Redesigning an antibody Fv against a sigma factor-like protein

The target is a sigma factor-like helix-turn-helix DNA-binding protein from Bacillales.

Target sequence: MLNTLTPEEKEREQRIIIKRLIEHYNLFYQLISFPEDIIPKVDLDMAINSLDDLERKIIILTCLEGYTYRQVENILGIPRTTIGDLKKQAIDKIVKKCMEI

Starting antibody Fv, its heavy and light chains each numbered sequentially: VH: QVQLLESGGKLVKPGGSLRLSCAASGFDFSDYPMIWIRQAPGKGLEWISYISSDGSYAIYADSLMGRFTISRDNAKNSLYLQMNSLRTEDTAVYYCARESGEPDNWFTFLSARLHWGQGTLVTVSS VL: DIVMTQSPLSLPVTPGEPASISCRSSQSVQTNRGLLLLEWYLQKPGQSPQLLIYLASFRASGVPDRFSGSGSGTDFTLKISRVEAEDAGVYYCMQAFLLPGTFGGGTKVEIK

Structure prediction before any mutation:
């Protein structure tokens, strides 16, 4: 009975895990083995590469480079609220793409 | 082969309007952000405008003071620049450009690696 | 905006001799991760610009190995080990760190 989650509950759980992997991407790749039993690195990289250019820039700048939304606002010339909205959309797309693979 | 061909450049009087087009071929246009860059005669290169790949967001150089509008039609593989309230200092060759989308490590994606069109000359003269 | 300053403005060179072009940015174009978002373009007479170097030191596909780029933070150099006649034109540096990207004023390389 451990696997009784609805599809929506499974997606929510996977979103949390994938979001955490993206936010700590450098740690998982620079110093320790990627947790391939959660999601293969190649699948995560493919999902990130499938993003729109602006969404990918926001993911790279916030998650990989560690910039704040205020700093990204200065870098891209885009309001912080737009950056937040696009980042949420980007994570949703990454989760969806990863679950299709 | 990636190809970008600008058109629509001509002589216009100050205060006039003009619409430039850029026809794209040899790549999936809807996957790439596009930019306009201009070069006044005998002068250097000036970035003008950027538009996201789906057309949902656009950024402009402050020097344009709201006079230009970038747009795209992904169904027609076309990029546009609507120029209004033209001034003599807007006289330039206008280039469209694509940021590179070569398959690469997404860690290096931040580089621009522009592919340029051939340019179209806009002359603003009374 | 980041101001890009190039020197010299004009560089006459004898074929077969080296050339060096300097580019300085008004602020760092280096990311937190250490990427140098600096590119070099060549505009030959009557042509549109073409990419030579990206990430300060990486040659674009098809660019001969006589071209090399280097630098750190705010100071960048493009070197041509042995200038050939086809290298004539105007060289531009461009920062890709802040949007909008900005170009240097250009360096005209002339073959004597």

Every structure and binding outcome here is computed from models of the complex, and none is measured.

1. Heavy D104 has no consistent target contact, while light L98 rests against target I75. What follows from heavy D104E with light L98Y? Prediction: affinity rises, and this candidate becomes the working design. Heavy E104 also lacks a steady partner, light Y98 reaches target N74 as well as I75, and heavy F109 loses contact with target K57. The tyrosine's broader surface may explain the gain, but the changes are not tested separately.

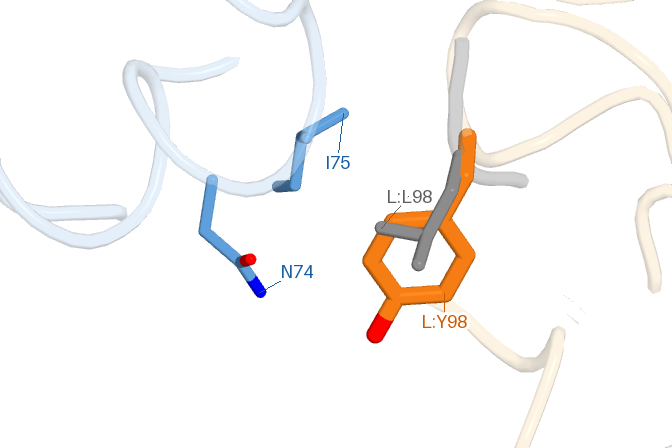
Light L98Y beside target N74 and I75, with the old side chain gray, the new one orange and target residues blue. In every panel, a dashed line is a polar contact in that particular model; some don't hold up in repeat predictions, and the text doesn't count them.

2. In the light chain's first binding loop, CDR-L1, T31 hydrogen-bonds to target E65, and light N32 makes backbone hydrogen bonds with target E65 and Y67. How do light T31D and N32A fare together? Prediction: the calculation strongly disfavors them, and both are dropped. No reliable pose emerges, so repulsion between the new aspartate and target E65 is only a plausible explanation.

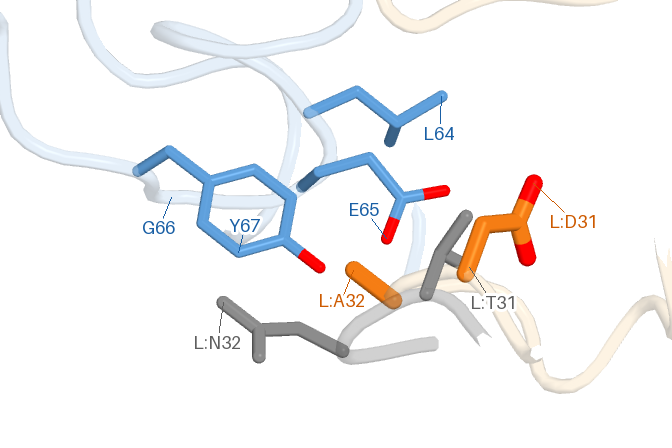
Light T31D and N32A overlaid on the working design's pose, near target L64, E65, G66 and Y67.

3. Heavy F109 in CDR-H3 lies against target N49, R56 and I60, while light R33 touches target L64 and E65. What happens with heavy F109H and light R33K? Prediction: the pair is tolerated, without a gain to carry forward. Heavy H109 hydrogen-bonds to target R56 but leaves N49 and I60; light K33 keeps target E65 but leaves L64. The new bond may offset the lost packing.

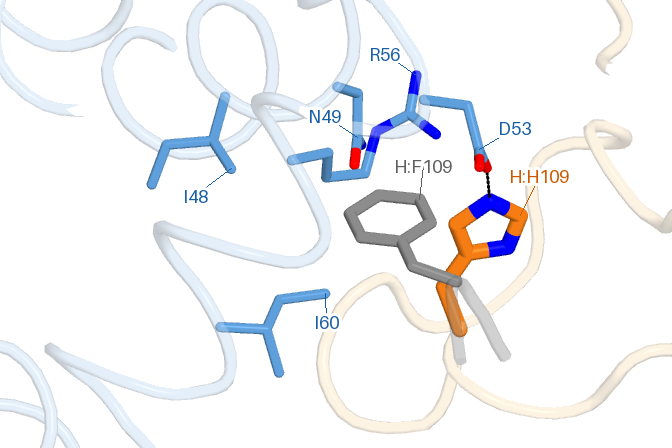
Heavy F109H among target N49, D53, R56 and I60.

4. Heavy P103 sits against target N49, and light Y98 against target N74 and I75. Where do heavy P103N and light Y98W lead? Prediction: affinity is lower, and the working design stays. Light W98 keeps the same partners, whereas heavy N103 only grazes target N49 and R56. Looser contact there could be responsible, as could the bulkier tryptophan.

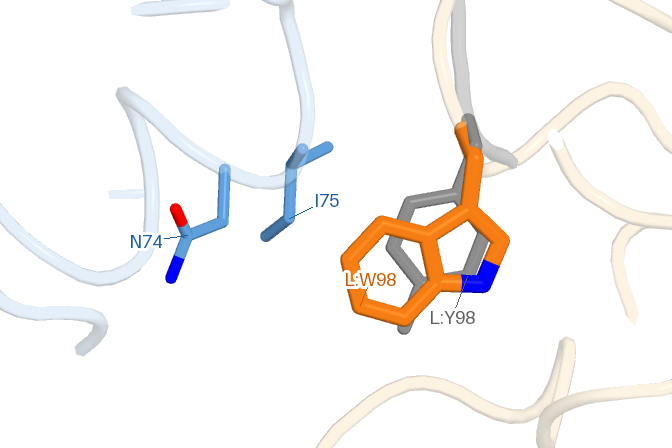
Light Y98W beside target N74 and I75.

5. Heavy Y57 in CDR-H2 covers the hydrophobic target residues L54 and I78. What does heavy Y57V do? Prediction: affinity is about the same, and the change is not kept. Valine still meets target L54, and heavy I59 takes over the contact with target I78, perhaps compensating for the missing ring. Heavy S53 loses its backbone hydrogen bond to target D52.

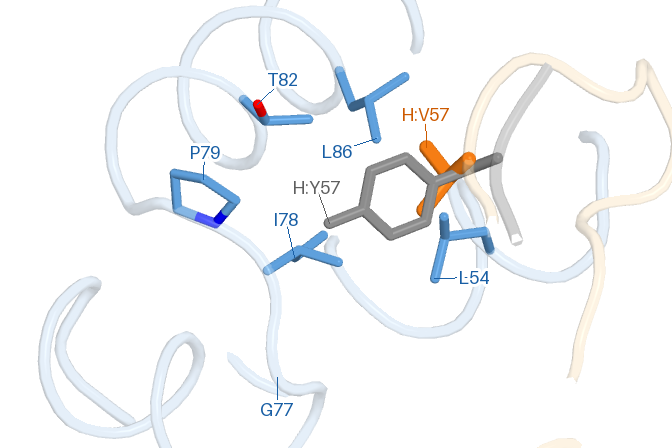
Heavy Y57V near target L54, I78 and T82.

6. Heavy P103 contacts target N49 from CDR-H3. How does heavy P103R compare? Prediction: the calculation has no clear preference, so proline stays. Arginine adds backbone-mediated hydrogen bonds with target N49 and lies against N49 and R56. It also brings a positive charge close to target R56, which may cancel the benefit.

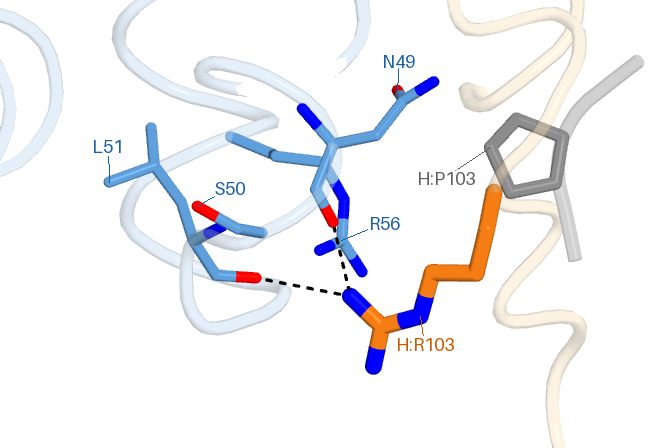
Heavy P103R near target N49, S50, L51 and R56.

7. The ring of heavy F109 meets target N49, R56 and I60. What if heavy F109Y adds a hydroxyl? Prediction: the change is tolerated but not adopted. Tyrosine retains target R56 and I60, heavy G101 gains a backbone hydrogen bond to target R56, and heavy S53 trades its backbone bond to target D52 for bonds to D53. Together with the histidine result, this suggests that several kinds of ring fit here.

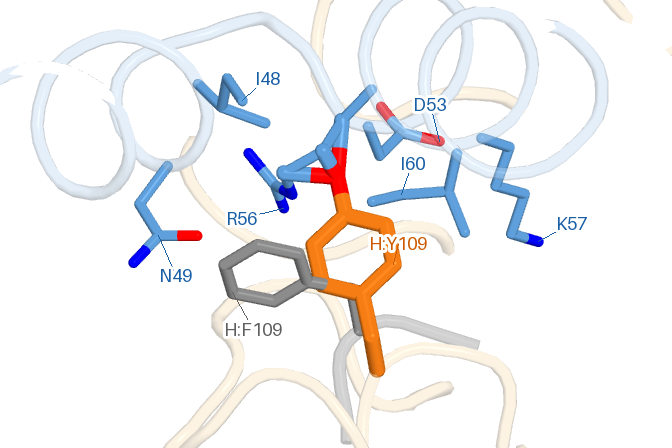
Heavy F109Y among target N49, R56, K57 and I60.

8. Light N32 leans on target Y67 and bonds through its backbone to target E65 and Y67. What is the effect of light N32H? Prediction: affinity is essentially unchanged, and asparagine stays. Histidine reproduces the same contacts, probably because much of the bonding uses the backbone and its ring can also lie against target Y67.

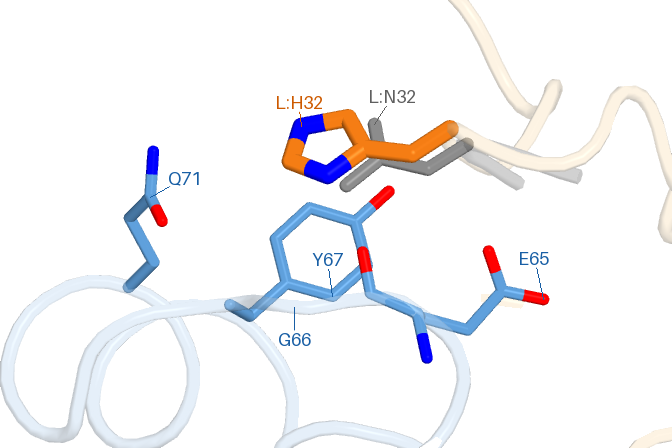
Light N32H beside target E65, G66, Y67 and Q71.

9. Light T31 touches and hydrogen-bonds to the acidic target E65. How does a positive charge, light T31K, fare? Prediction: this is expected to be a much weaker binder, and it is discarded. The model finds no dependable pose. Opposite charges are apparently not enough; the site may need threonine's compact shape and short-reaching hydroxyl.

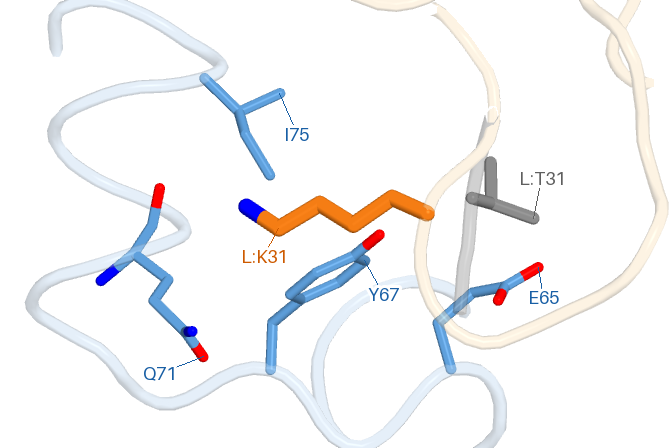
Light T31K overlaid on the working design's pose, near target E65, Y67, Q71 and I75.

10. Heavy Y57 contacts target L54 and I78, while light N32 engages target E65 and Y67. What comes of heavy Y57I with light N32G? Prediction: affinity falls, and neither change is kept. The pose is too uncertain to assign contacts. Since valine is tolerated at heavy 57, suspicion leans toward glycine loosening CDR-L1, but this candidate cannot separate the two.

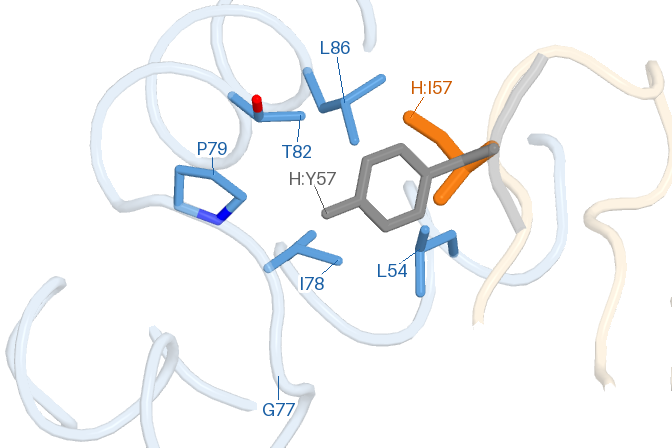
Heavy Y57I near target L54, I78 and T82.

11. Light L99 in CDR-L3 shares a backbone-to-backbone hydrogen bond with target I75 and touches L76. What does light L99Y bring? Prediction: the change is advantageous and enters the working design. Tyrosine preserves both contacts and adds a hydrogen bond to target K57. Heavy I59 also gains contact with target I78, and heavy W106 with target N49. The ring probably does leucine's packing job while the hydroxyl reaches a polar partner.

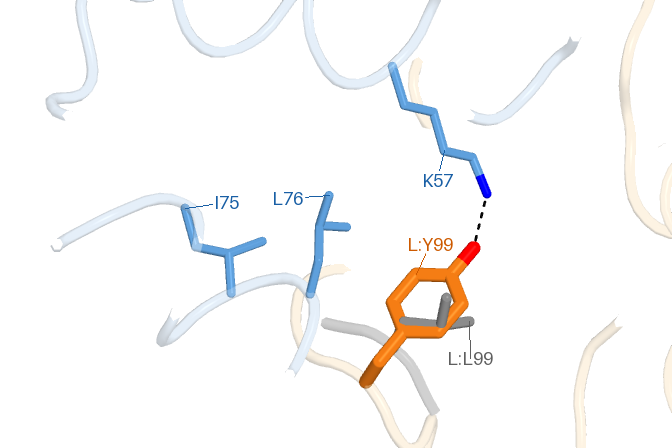
Light L99Y among target K57, I75 and L76.

12. Heavy S53 hydrogen-bonds to target D52 through both side chain and backbone. How is heavy S53I received? Prediction: the calculation disfavors it, and serine remains. Isoleucine keeps the backbone bond and presses against target D52 and D53, but has no hydroxyl to offer. Covering acidic groups with hydrocarbon is the likely cost.

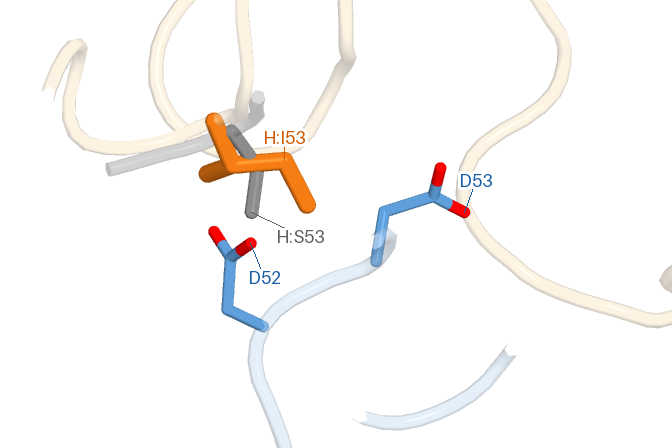
Heavy S53I beside target D52 and D53.

13. Heavy P33 in CDR-H1 rests on the acidic target D53. What results from heavy P33R? Prediction: affinity falls sharply, and the change is dropped. Arginine ends up against target K57, a like charge. Heavy D54 loses its backbone bond to target D52, and heavy Y57 loses target L54. Repulsion and added bulk probably disturb the neighboring CDR-H2.

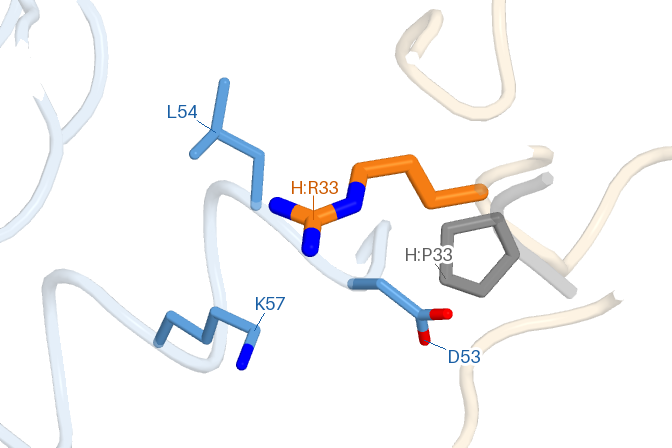
Heavy P33R near target D53, L54 and K57.

14. Heavy G101 has no regular target partner in the working design. What happens with heavy G101R? Prediction: affinity holds about level, so glycine stays. Arginine hydrogen-bonds to the backbone of target N49 and L51, but lies against the positive target R56, and heavy W106 loses target N49. As at heavy 103, repulsion may offset the new bonds.

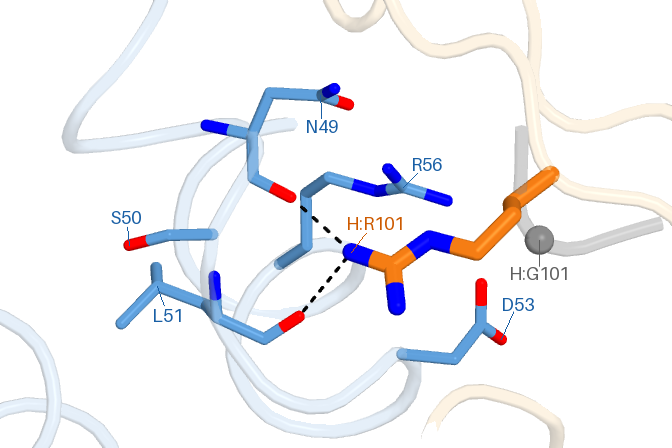
Heavy G101R near target N49, L51, D53 and R56.

15. Heavy D54 makes a backbone hydrogen bond to target D52, with the two acidic side chains close together. Where does heavy D54R lead? Prediction: this is expected to be a stronger binder, and it becomes the working design. Arginine keeps the bond and settles against target D52. Heavy S52 and S53 gain hydrogen bonds to target D52 and D53 respectively, although light N32 loses one to target Y67. Relieving the repulsion probably lets CDR-H2 fit more closely.

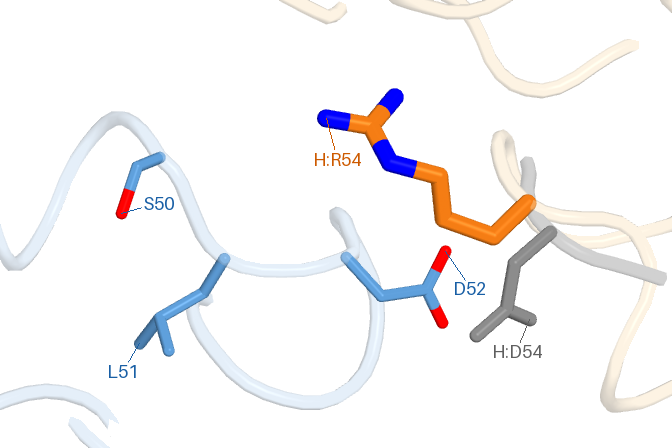
Heavy D54R beside target S50, L51 and D52.

16. Light L35 in CDR-L1 only brushes target E65. How does light L35Q compare? Prediction: the calculation favors it, and it is carried forward. Glutamine makes equally marginal contact with target E65, so the contacts do not explain the gain.

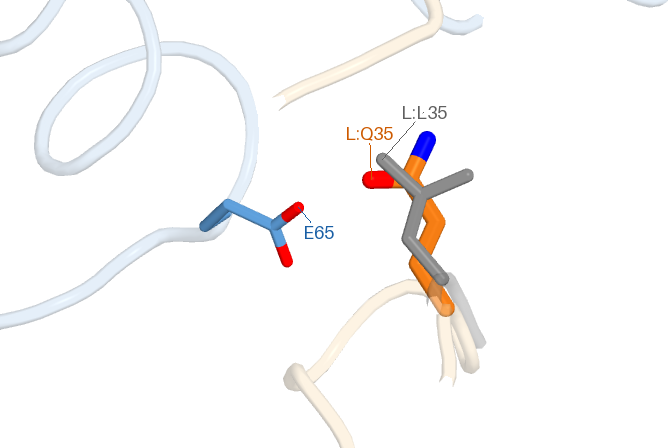
Light L35Q near target E65.

17. Heavy Y50 hydrogen-bonds to target D53, and light R33 touches target L64 and E65, now with a salt bridge to the latter. What do heavy Y50F and light R33K do together? Prediction: the pair is damaging and is set aside. Heavy F50 has no lasting target contact, and light K33 stays on target E65 but loses the salt bridge and L64. Heavy F107 gains target L64, while heavy G101 loses a backbone bond to target R56. The missing hydroxyl is a likely cause, though light R33K may cost more than in candidate 3, where there is no salt bridge to lose.

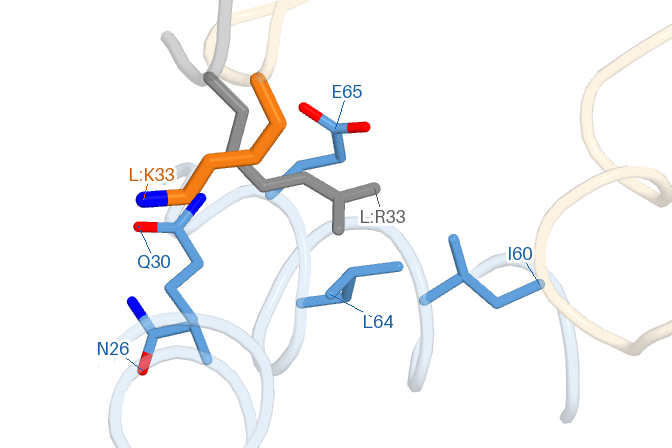
Light R33K near target I60, L64 and E65.

18. Light T31 still holds its hydrogen bond to target E65. What follows from another polar residue, light T31H? Prediction: affinity is lower, and threonine stays. Histidine lies against target E65 and Y67 without that bond. Light N32 gains a hydrogen bond to target Y67 but loses its backbone bond to E65, and heavy G101 and L110 lose contacts with target R56 and I60 respectively. This again suggests a preference for a small hydroxyl-bearing side chain.

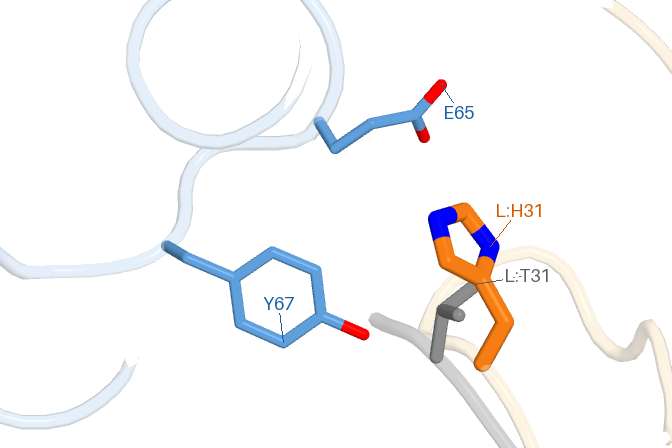
Light T31H beside target E65 and Y67.

The best design overall is candidate 16, which carries heavy D54R and D104E with light L35Q, L98Y and L99Y. Its predicted affinity is far higher than that of the start, and its interface is modeled with moderate confidence.

Final sequence: VH: QVQLLESGGKLVKPGGSLRLSCAASGFDFSDYPMIWIRQAPGKGLEWISYISSRGSYAIYADSLMGRFTISRDNAKNSLYLQMNSLRTEDTAVYYCARESGEPENWFTFLSARLHWGQGTLVTVSS VL: DIVMTQSPLSLPVTPGEPASISCRSSQSVQTNRGQLLLEWYLQKPGQSPQLLIYLASFRASGVPDRFSGSGSGTDFTLKISRVEAEDAGVYYCMQAFYYPGTFGGGTKVEIK

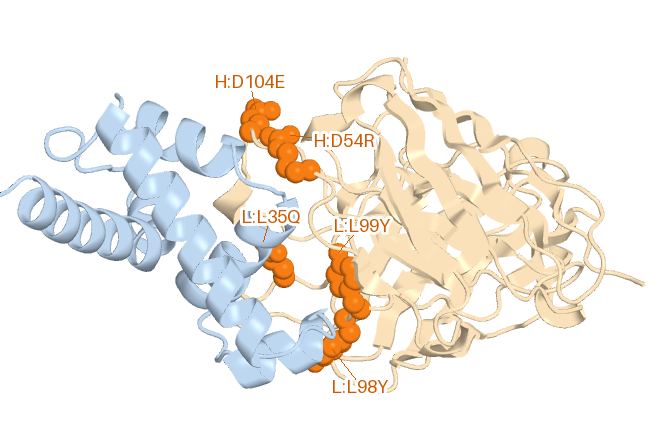
The final complex, with the target pale blue, the binder pale orange and side chains that differ from the start as orange spheres.

What does this target want from a binder? Around acidic target D52 and D53, the predictions favor hydroxyls at heavy Y50, S52 and S53, arginine over aspartate at heavy 54, and the compact heavy P33. At target E65 and Y67, they favor threonine at light 31, supported by light R33 and either asparagine or histidine at light 32. Along target N74, I75 and L76, they favor tyrosine at light 99 and, less certainly, at light 98. Glutamine is preferred to leucine at light 35, for no evident reason.

Heavy W106 covers a largely hydrophobic patch that includes target Y25, I48, I60 and L64, though no candidate tests its importance. Heavy 57 accepts tyrosine or valine against target L54, and heavy 109 accepts several rings.

The predictions argue against replacing hydroxyls that bond to target acids, and against adding a positive charge merely because an acid is nearby. Arginine is favored where it replaces a repelling aspartate, gains nothing beside target R56, and is strongly disfavored at heavy 33, where it meets target K57.